# Substitutions in a nanobody against a DUF4168 protein

A tyrosine lies at the heart of a helical site on the target, a DUF4168 domain-containing protein from Cytophagales, surrounded by lysines, small polar residues and nonpolar patches. The binder is a 113-residue nanobody, numbered sequentially rather than by an antibody scheme.

Target: MKKIFTTILLFITLFCAQAADGSLEALKAKATEETRVLVQKLGLNEIEYIKIKSFVYNKLVAIKEANEMYANEPEMRTKKLQAIEEEFNKNLVATLTPKQQQNYLALSNK

Starting nanobody: QVQLVESGGGLVQPGRSLRLSCAASGYIFSFAIMAWYRQAPGKQRELVASISSFGRALYADSVKGRFTISRDNGKNTVYLQMNSLKPEDTAVYYCNVEDEDYWGQGTQVTVSS

Modelled complex:
């Protein structure tokens, strides 16, 4: 569980940091893009898509805020980013069916 | 079905405030991202602010510090508090859910001396 969260944290955090230039439109577009990847990999239905897109958006905004607030405090920034990813993964898993959870774990091992 | 009704627009002097409301109907308002857009005459519609289902908000640079988006999931309503209004804020303001192609009629905001 922790190793899976760490792997996902690294990919999502790196990708979000590179794409997050502060633009509102860019973050909304990024949330849509990341959620569409999850739809393809996990087979999300419409309700799951809507909930998860809001989780992704919330995470991306939180990452942007953490990068700004802790710009000169890299240890605190790393801790905050990890907490943001852990909260996202908790909310995501709680929304997924058992089959989708298995598929999600398989993505982390590939 | 999502139905969106904006209200609260009007004619105001520069430096004044307005509060816009968007009453939404639909099956999952409390789970959706909500947003405000605006369209000035002869310009493309632009995203002004958005707010996650958890209440976390982000703003366009042109309104940051002056506008505040908020939501009340119990009333299925999203708000835009607009302070320190400028003539360049003159536009029709629309609320939107989930980046769907459904839009309300909008509410006119005019900032003029």
């Amino acid at each position: 569980m922790k190793k899976i969260f760490t792997t996902i944290l690294l990919f999502i955090t790196l990708f979000c940091a590179q794409a997050a230039d502060g633009s509102l439109e860019a973050l909304k577009a990024k949330a849509t893009e990341e959620t569409r990847v999850l739809v393809q990999k996990l087979g999300l239905n419409e309700i799951e898509y809507i909930k998860i897109k809001s989780f992704v958006y919330n995470k991306l905004v939180a990452i942007k805020e953490a990068n700004e607030m802790y710009a000169n405090e890299p240890e605190m920034r790393t801790k905050k980013l990890q907490a943001i990813e852990e909260e996202f993964n908790k909310n995501l898993v709680a929304t997924l069916t058992p089959k989708q959870q298995q598929n999600y774990l398989a993505l982390s091992n590939k | 079905q999502v139905q969106l009704v904006e209200s609260g627009g009007g004619l105001v002097q520069p430096g004044r405030s307005l509060r816009l409301s968007c009453a939404a109907s639909g099956y999952i308002f409390s789970f959706a991202i909500m947003a405000w857009y605006r369209q000035a005459p002869g310009k493309q519609r632009e995203l002004v602010a958005s707010i996650s289902s958890f209440g976390r908000a982000l703003y366009a640079d042109s309104v940051k510090g002056r506008f505040t988006i908020s939501r009340d999931n119990g009333k299925n309503t999203v708000y835009l508090q607009m302070n320190s209004l400028k003539p360049e804020d003159t536009a029709v303001y629309y609320c939107n859910v989930e980046d769907e192609d459904y839009w309300g009629q909008g509410t006119q905001v005019t900032v003029s001396s």

That tyrosine, target Tyr57, meets binder Ile33, Ser50 and Ser52. All three binding loops (CDR1, CDR2 and CDR3) reach the target, as does framework Leu47. Every structure and outcome here is a computed prediction, unverified by measurement. Each trial is compared with the parent, the best design so far.

## Trial 1: p.Ser53Lys

Lysine replaces CDR2 Ser53, which makes backbone and side-chain hydrogen bonds with target Ser54. The variant is predicted to bind about as well as the parent, which is retained. Lysine keeps the backbone bond and lies against target Ser54 and Phe55, perhaps offsetting the lost hydroxyl bond.

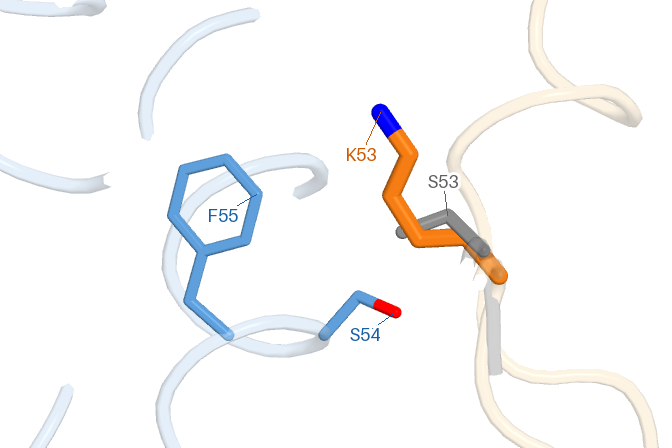
The p.Ser53Lys substitution, with the old side chain gray, the new one orange, and target Ser54 and Phe55 blue. Only one of the repeated predictions is pictured each time, with dashes for its possible hydrogen bonds; the text follows the consensus of the predictions, so the two can differ.

## Trial 2: p.Arg56His

CDR2 Arg56 hydrogen-bonds to target Asn58, runs along Val61 and Ala62, and forms a salt bridge with Glu65. With histidine here, the variant is modelled as a severely compromised binder. No reliable pose emerges. Shorter and mostly neutral, histidine probably cannot span that surface and pair with the glutamate.

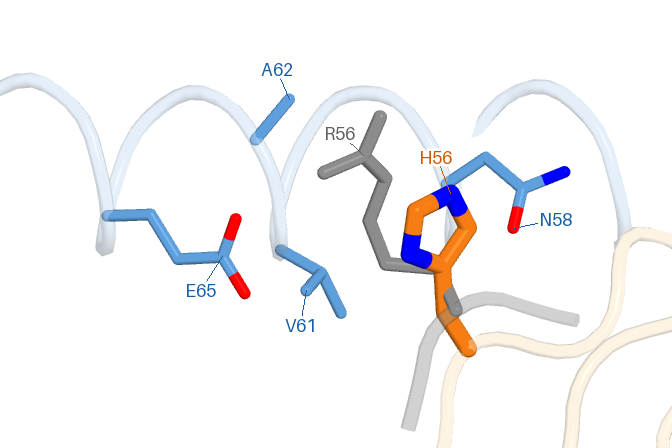
The p.Arg56His substitution beside target Asn58, Val61, Ala62 and Glu65.

## Trial 3: p.Phe31Val

Valine replaces CDR1 Phe31, which rests against target Lys51. Versus the parent, the variant is predicted to be the stronger binder, and p.Phe31Val is carried forward. Valine touches the same lysine, so the contacts leave the gain unexplained; a compact nonpolar group may simply fit more easily.

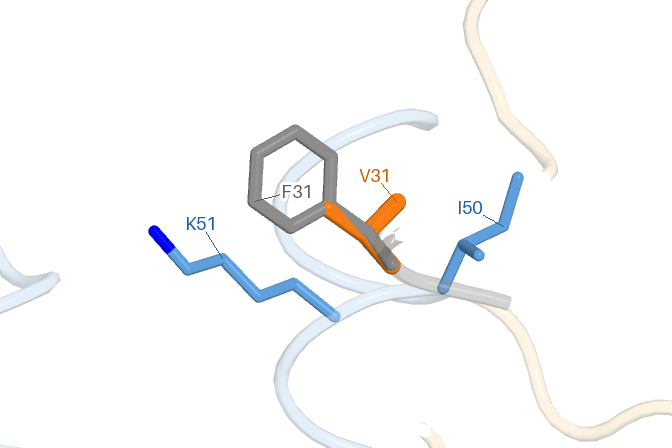
The p.Phe31Val substitution near target Ile50 and Lys51.

## Trial 4: p.Ser53Leu

CDR2 Ser53, hydrogen-bonded to target Ser54, now becomes leucine. In predicted binding, this is a large step backward from the parent. The nanobody cannot be placed with confidence. Leucine, like lysine, lacks the hydroxyl, but its branched shape may be harder to accommodate than a flexible chain.

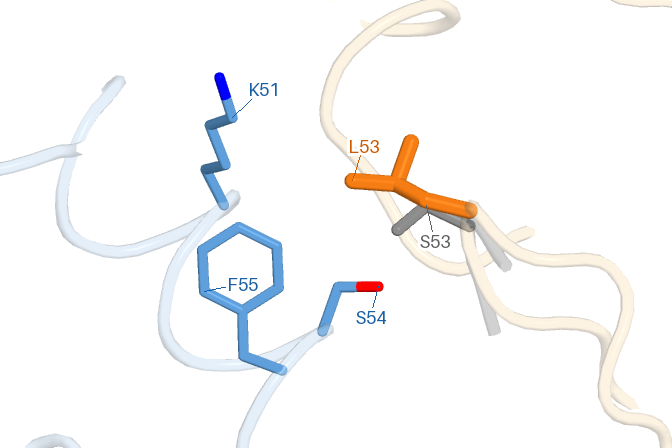
The p.Ser53Leu substitution with target Lys51, Ser54 and Phe55.

## Trial 5: p.Leu58Trp

Tryptophan replaces CDR2 Leu58, which nestles among target Leu24, Leu27 and Lys64. The variant is expected to bind far less avidly than the parent. Its pose is uncertain, but the rigid indole ring is plausibly too large for a space that suits leucine.

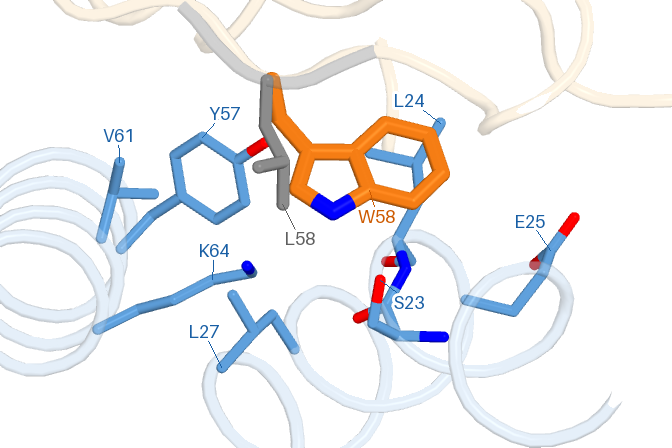
The p.Leu58Trp variant laid onto the parent's pose, with nearby target residues including Leu24, Leu27, Val61 and Lys64.

## Trial 6: p.Glu98Asp

In the current parent, CDR3 Glu98 leans on target Lys28 and forms a salt bridge with it. Shortening it to aspartate gives what is modelled as an improved binder, and the new parent carries both p.Phe31Val and p.Glu98Asp. Asp98 pairs with target Lys28 and Lys53, suggesting that the shorter chain positions its negative charge better between them.

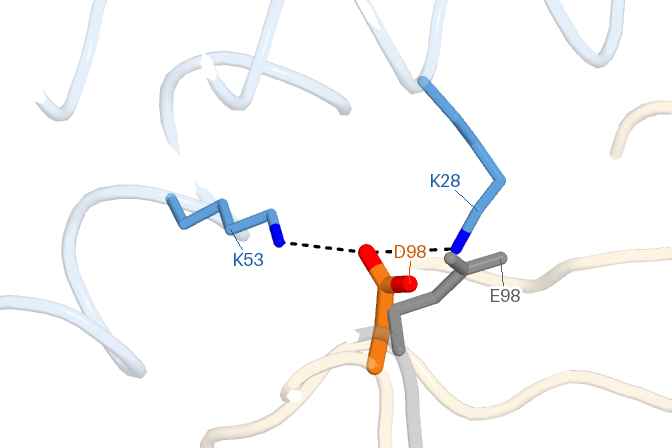
The p.Glu98Asp substitution with target Lys28 and Lys53.

## Trial 7: p.Tyr102Ser

Serine replaces CDR3 Tyr102, which hydrogen-bonds to target Glu46. Versus the parent, the variant is predicted to be about an equally good binder, and tyrosine stays. Serine makes no lasting target contact, so the original bond probably contributes little, as is common where water can supply an alternative partner.

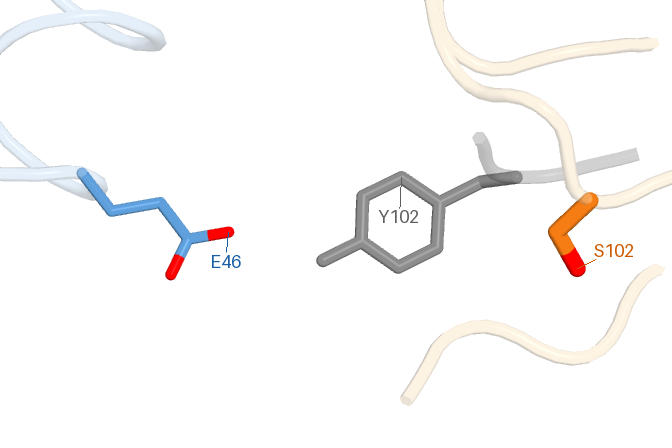
The p.Tyr102Ser substitution and target Glu46.

## Trial 8: p.Ala32Thr

CDR1 Ala32, which only grazes target Ile50 and Ser54, becomes threonine. For computed binding, this is a major setback relative to the parent. Threonine grazes the same residues, so the contacts offer no explanation. Its extra bulk might disturb the loop's own shape.

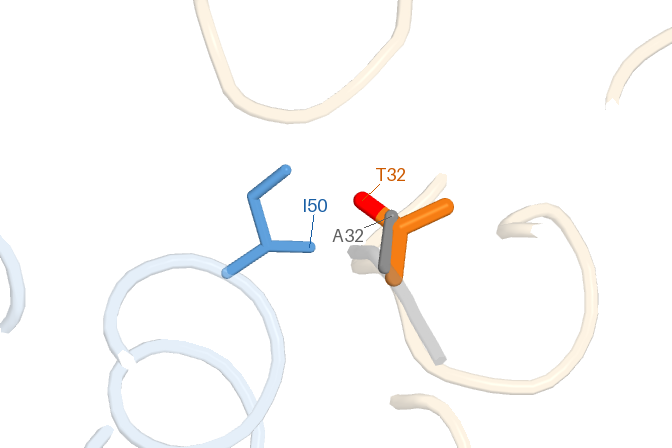
The p.Ala32Thr substitution near target Ile50.

## Trial 9: p.Ser52Ala

Alanine replaces CDR2 Ser52, which touches target Tyr57 and Asn58 and hydrogen-bonds to the latter. The variant is predicted to bind much less avidly than the parent. No dependable pose is found. Since only a hydroxyl is removed, its bond to the asparagine likely helps anchor the loop.

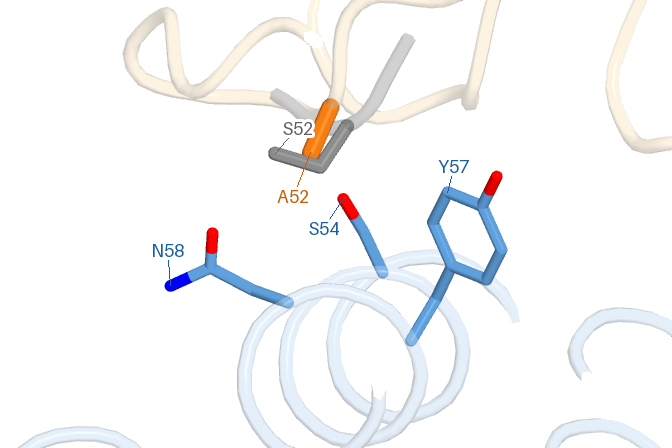
The p.Ser52Ala substitution with target Ser54, Tyr57 and Asn58.

## Trial 10: p.Phe54Trp

CDR2 Phe54 sits against target Phe55, Asn58 and Asn91. With tryptophan here, the variant behaves in the model as a badly compromised binder. The new ring still meets target Phe55 and Asn58 but loses Asn91, and may be too broad to settle well on this patch.

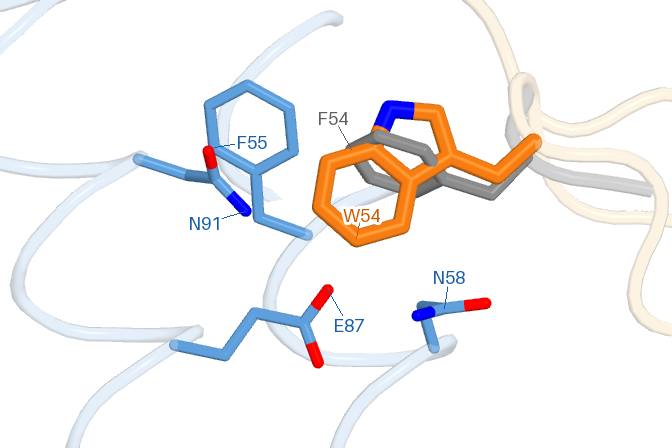
The p.Phe54Trp substitution beside target Phe55, Asn58, Glu87 and Asn91.

## Trial 11: p.Val31Gln

Glutamine replaces CDR1 Val31, which contacts target Lys51. Against the parent, the variant is expected to be the weaker binder. The lysine contact persists while others shift: binder Tyr27 gives up target Ile47 to binder Ile28, binder Asp98 reaches target Ile50, and binder Asp99 gains a salt bridge to target Lys28. Despite those additions, a longer, polar side chain seems to suit this position less than valine.

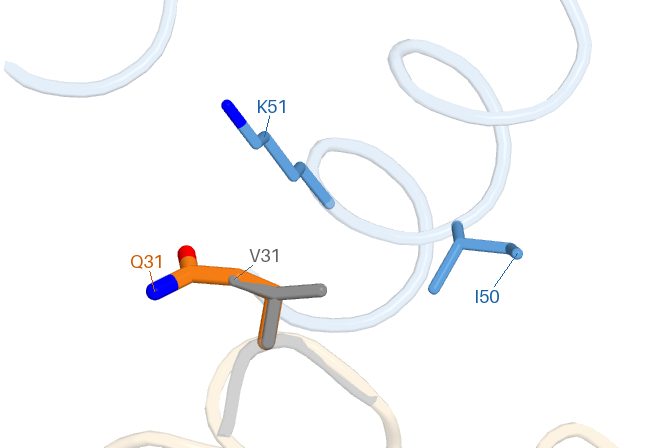
The p.Val31Gln substitution near target Ile50 and Lys51.

## Trial 12: p.Asp98Trp

CDR3 Asp98, the charge partner of target Lys28 and Lys53, becomes tryptophan. In terms of predicted binding, this is a step backward from the parent. The ring lies against target Leu27, Lys28, Ala31 and Tyr57, while binder Leu47 loses touch with target Lys28. The new packing apparently cannot repay the lost salt bridges.

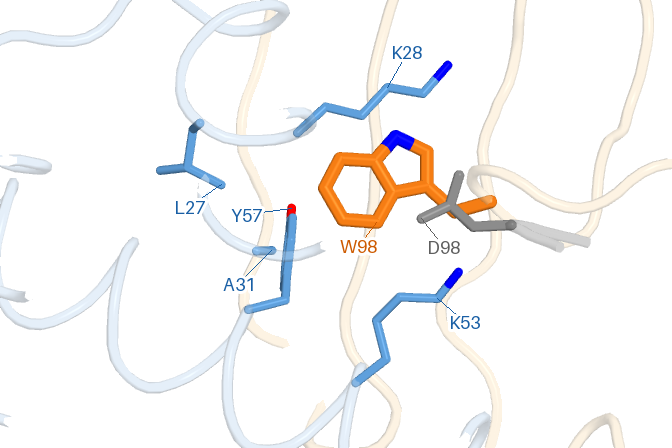
The p.Asp98Trp substitution among target Leu27, Lys28, Ala31, Lys53 and Tyr57.

## Trial 13: p.Asp99Lys

Lysine reverses the charge of CDR3 Asp99, which in this parent merely brushes target Tyr49. The variant is computed to bind far less avidly than the parent, and its placement is unresolved. That faint contact explains little. However, Asp99 pairs with target Lys28 and Lys53 in the starting design, so a positive charge here may be repelled by them.

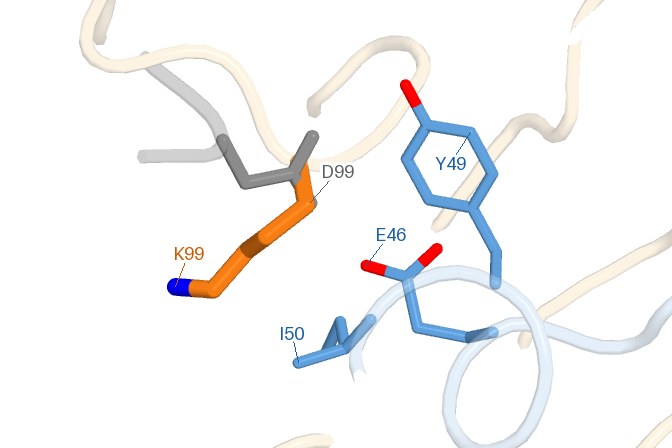
The p.Asp99Lys substitution with target Glu46, Tyr49 and Ile50.

## Trial 14: p.Ala57Leu

Leucine replaces CDR2 Ala57, which has only marginal contact with target Val61. The variant is modelled as a greatly impaired binder, with no trustworthy pose. Direct contacts do not account for this; added bulk might displace the neighbouring binder residues Arg56 and Leu58.

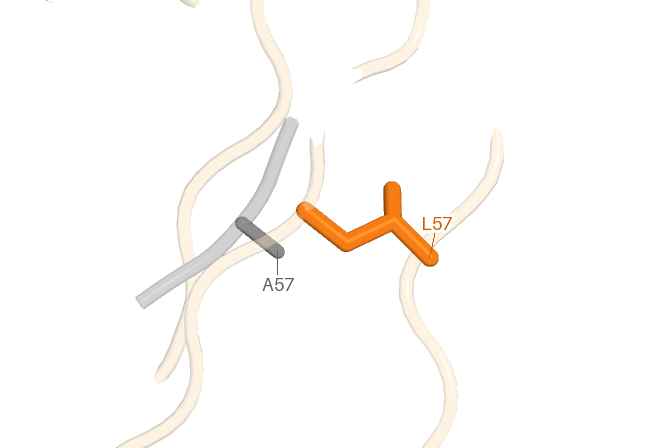
The p.Ala57Leu substitution, with no target residue close enough to be drawn.

## Trial 15: p.Arg56Val

CDR2 Arg56, stretching from target Asn58 past Val61 and Ala62 to Glu65, now becomes valine. Versus the parent, the variant is predicted to be much the weaker binder. It has no convincing pose. Valine and histidine fare alike, suggesting a need for arginine's reach, its charge or both.

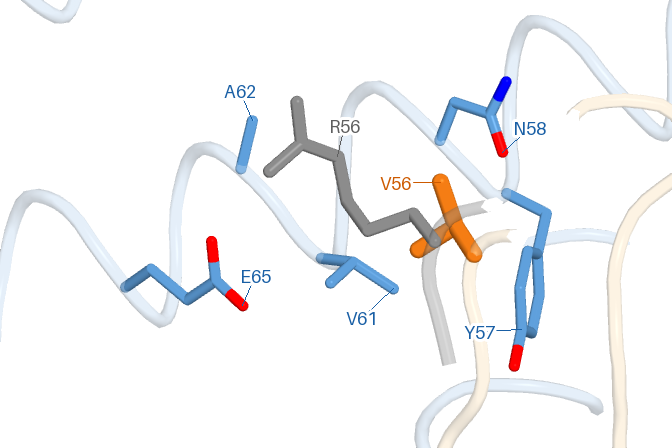
The p.Arg56Val substitution with target Tyr57, Asn58, Val61, Ala62 and Glu65.

## Trial 16: p.Phe54Leu

Leucine replaces CDR2 Phe54, which contacts target Phe55, Asn58 and Asn91. In predicted binding, this is an improvement over the parent, and p.Phe54Leu is carried forward. Leucine keeps target Phe55 and Asn58 but loses Asn91, and binder Arg56 loses its hydrogen bond to target Asn58. These losses do not explain a gain, though a smaller nonpolar group may fit with less strain. Tryptophan also loses Asn91, so its result more likely reflects bulk.

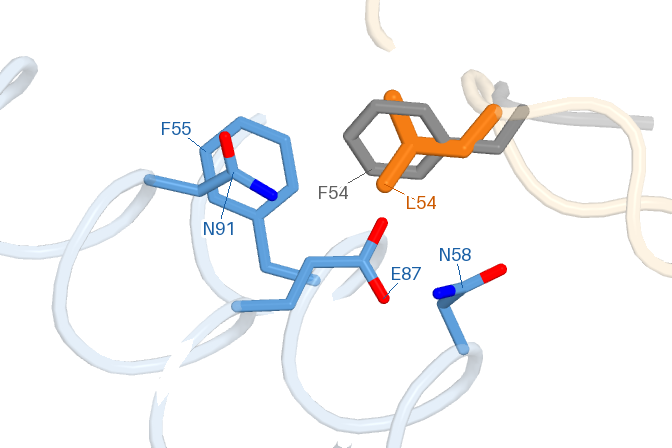
The p.Phe54Leu substitution beside target Phe55, Asn58, Glu87 and Asn91.

## Trial 17: p.Ser53Thr

Threonine adds a methyl group to CDR2 Ser53, the hydrogen-bond partner of target Ser54. The variant is expected to bind far less avidly than the parent. The hydrogen bonds survive, threonine presses against target Ser54, and binder Asp99 gains a salt bridge to target Lys28, none of which explains the drop. Branching may be the difficulty, since leucine also fares badly here while unbranched lysine is tolerated.

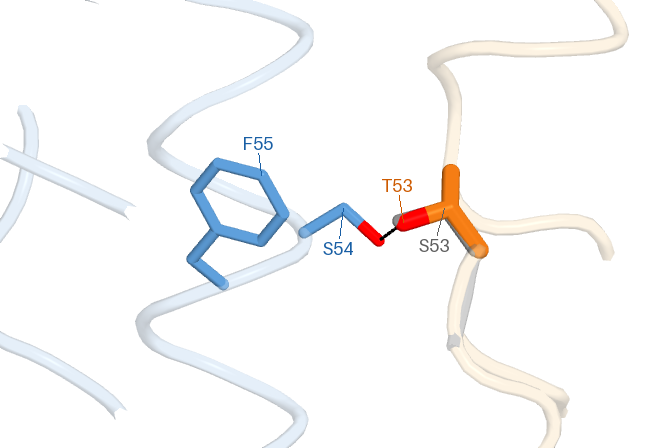
The p.Ser53Thr substitution with target Ser54 and Phe55.

## The design with p.Phe31Val, p.Phe54Leu and p.Glu98Asp

The best design overall comes from trial 16. It is predicted to bind far better than the starting nanobody, and its interface is modelled with confidence.

Final nanobody: QVQLVESGGGLVQPGRSLRLSCAASGYIFSVAIMAWYRQAPGKQRELVASISSLGRALYADSVKGRFTISRDNGKNTVYLQMNSLKPEDTAVYYCNVDDEDYWGQGTQVTVSS

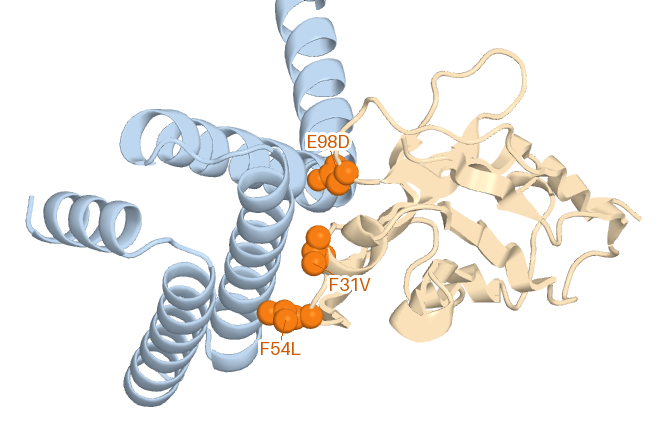
The whole final complex, with the target pale blue, the binder pale orange and the side chains that differ from the start as orange spheres.

## What this target wants from a binder

The predictions favor an interface carried largely by CDR2. Small hydroxyl-bearing residues suit its centre, where binder Ser50, Ser52 and Ser53 hydrogen-bond to target Tyr57, Asn58 and Ser54, respectively. Medium-sized nonpolar side chains suit its flanks, with binder Leu54 against target Phe55 and binder Leu58 against target Leu24, Val61 and Lys64. Binder position 56 does best with a long, positive arginine reaching target Glu65.

Outside CDR2, they favor a compact nonpolar residue at binder position 31, beside target Lys51, and a short acid at position 98, between target Lys28 and Lys53. Binder Tyr27, Ile28, Ile33 and Leu47 add packing, although they, like Ser50, are untested by substitution.

In the binder, the predictions argue against tryptophan at 54, 58 or 98, branched residues at 53, removing the hydroxyl at 52, shortening Arg56, and a positive charge at 99. They also favor keeping Ala32 and Ala57 small, even though these residues scarcely meet the target.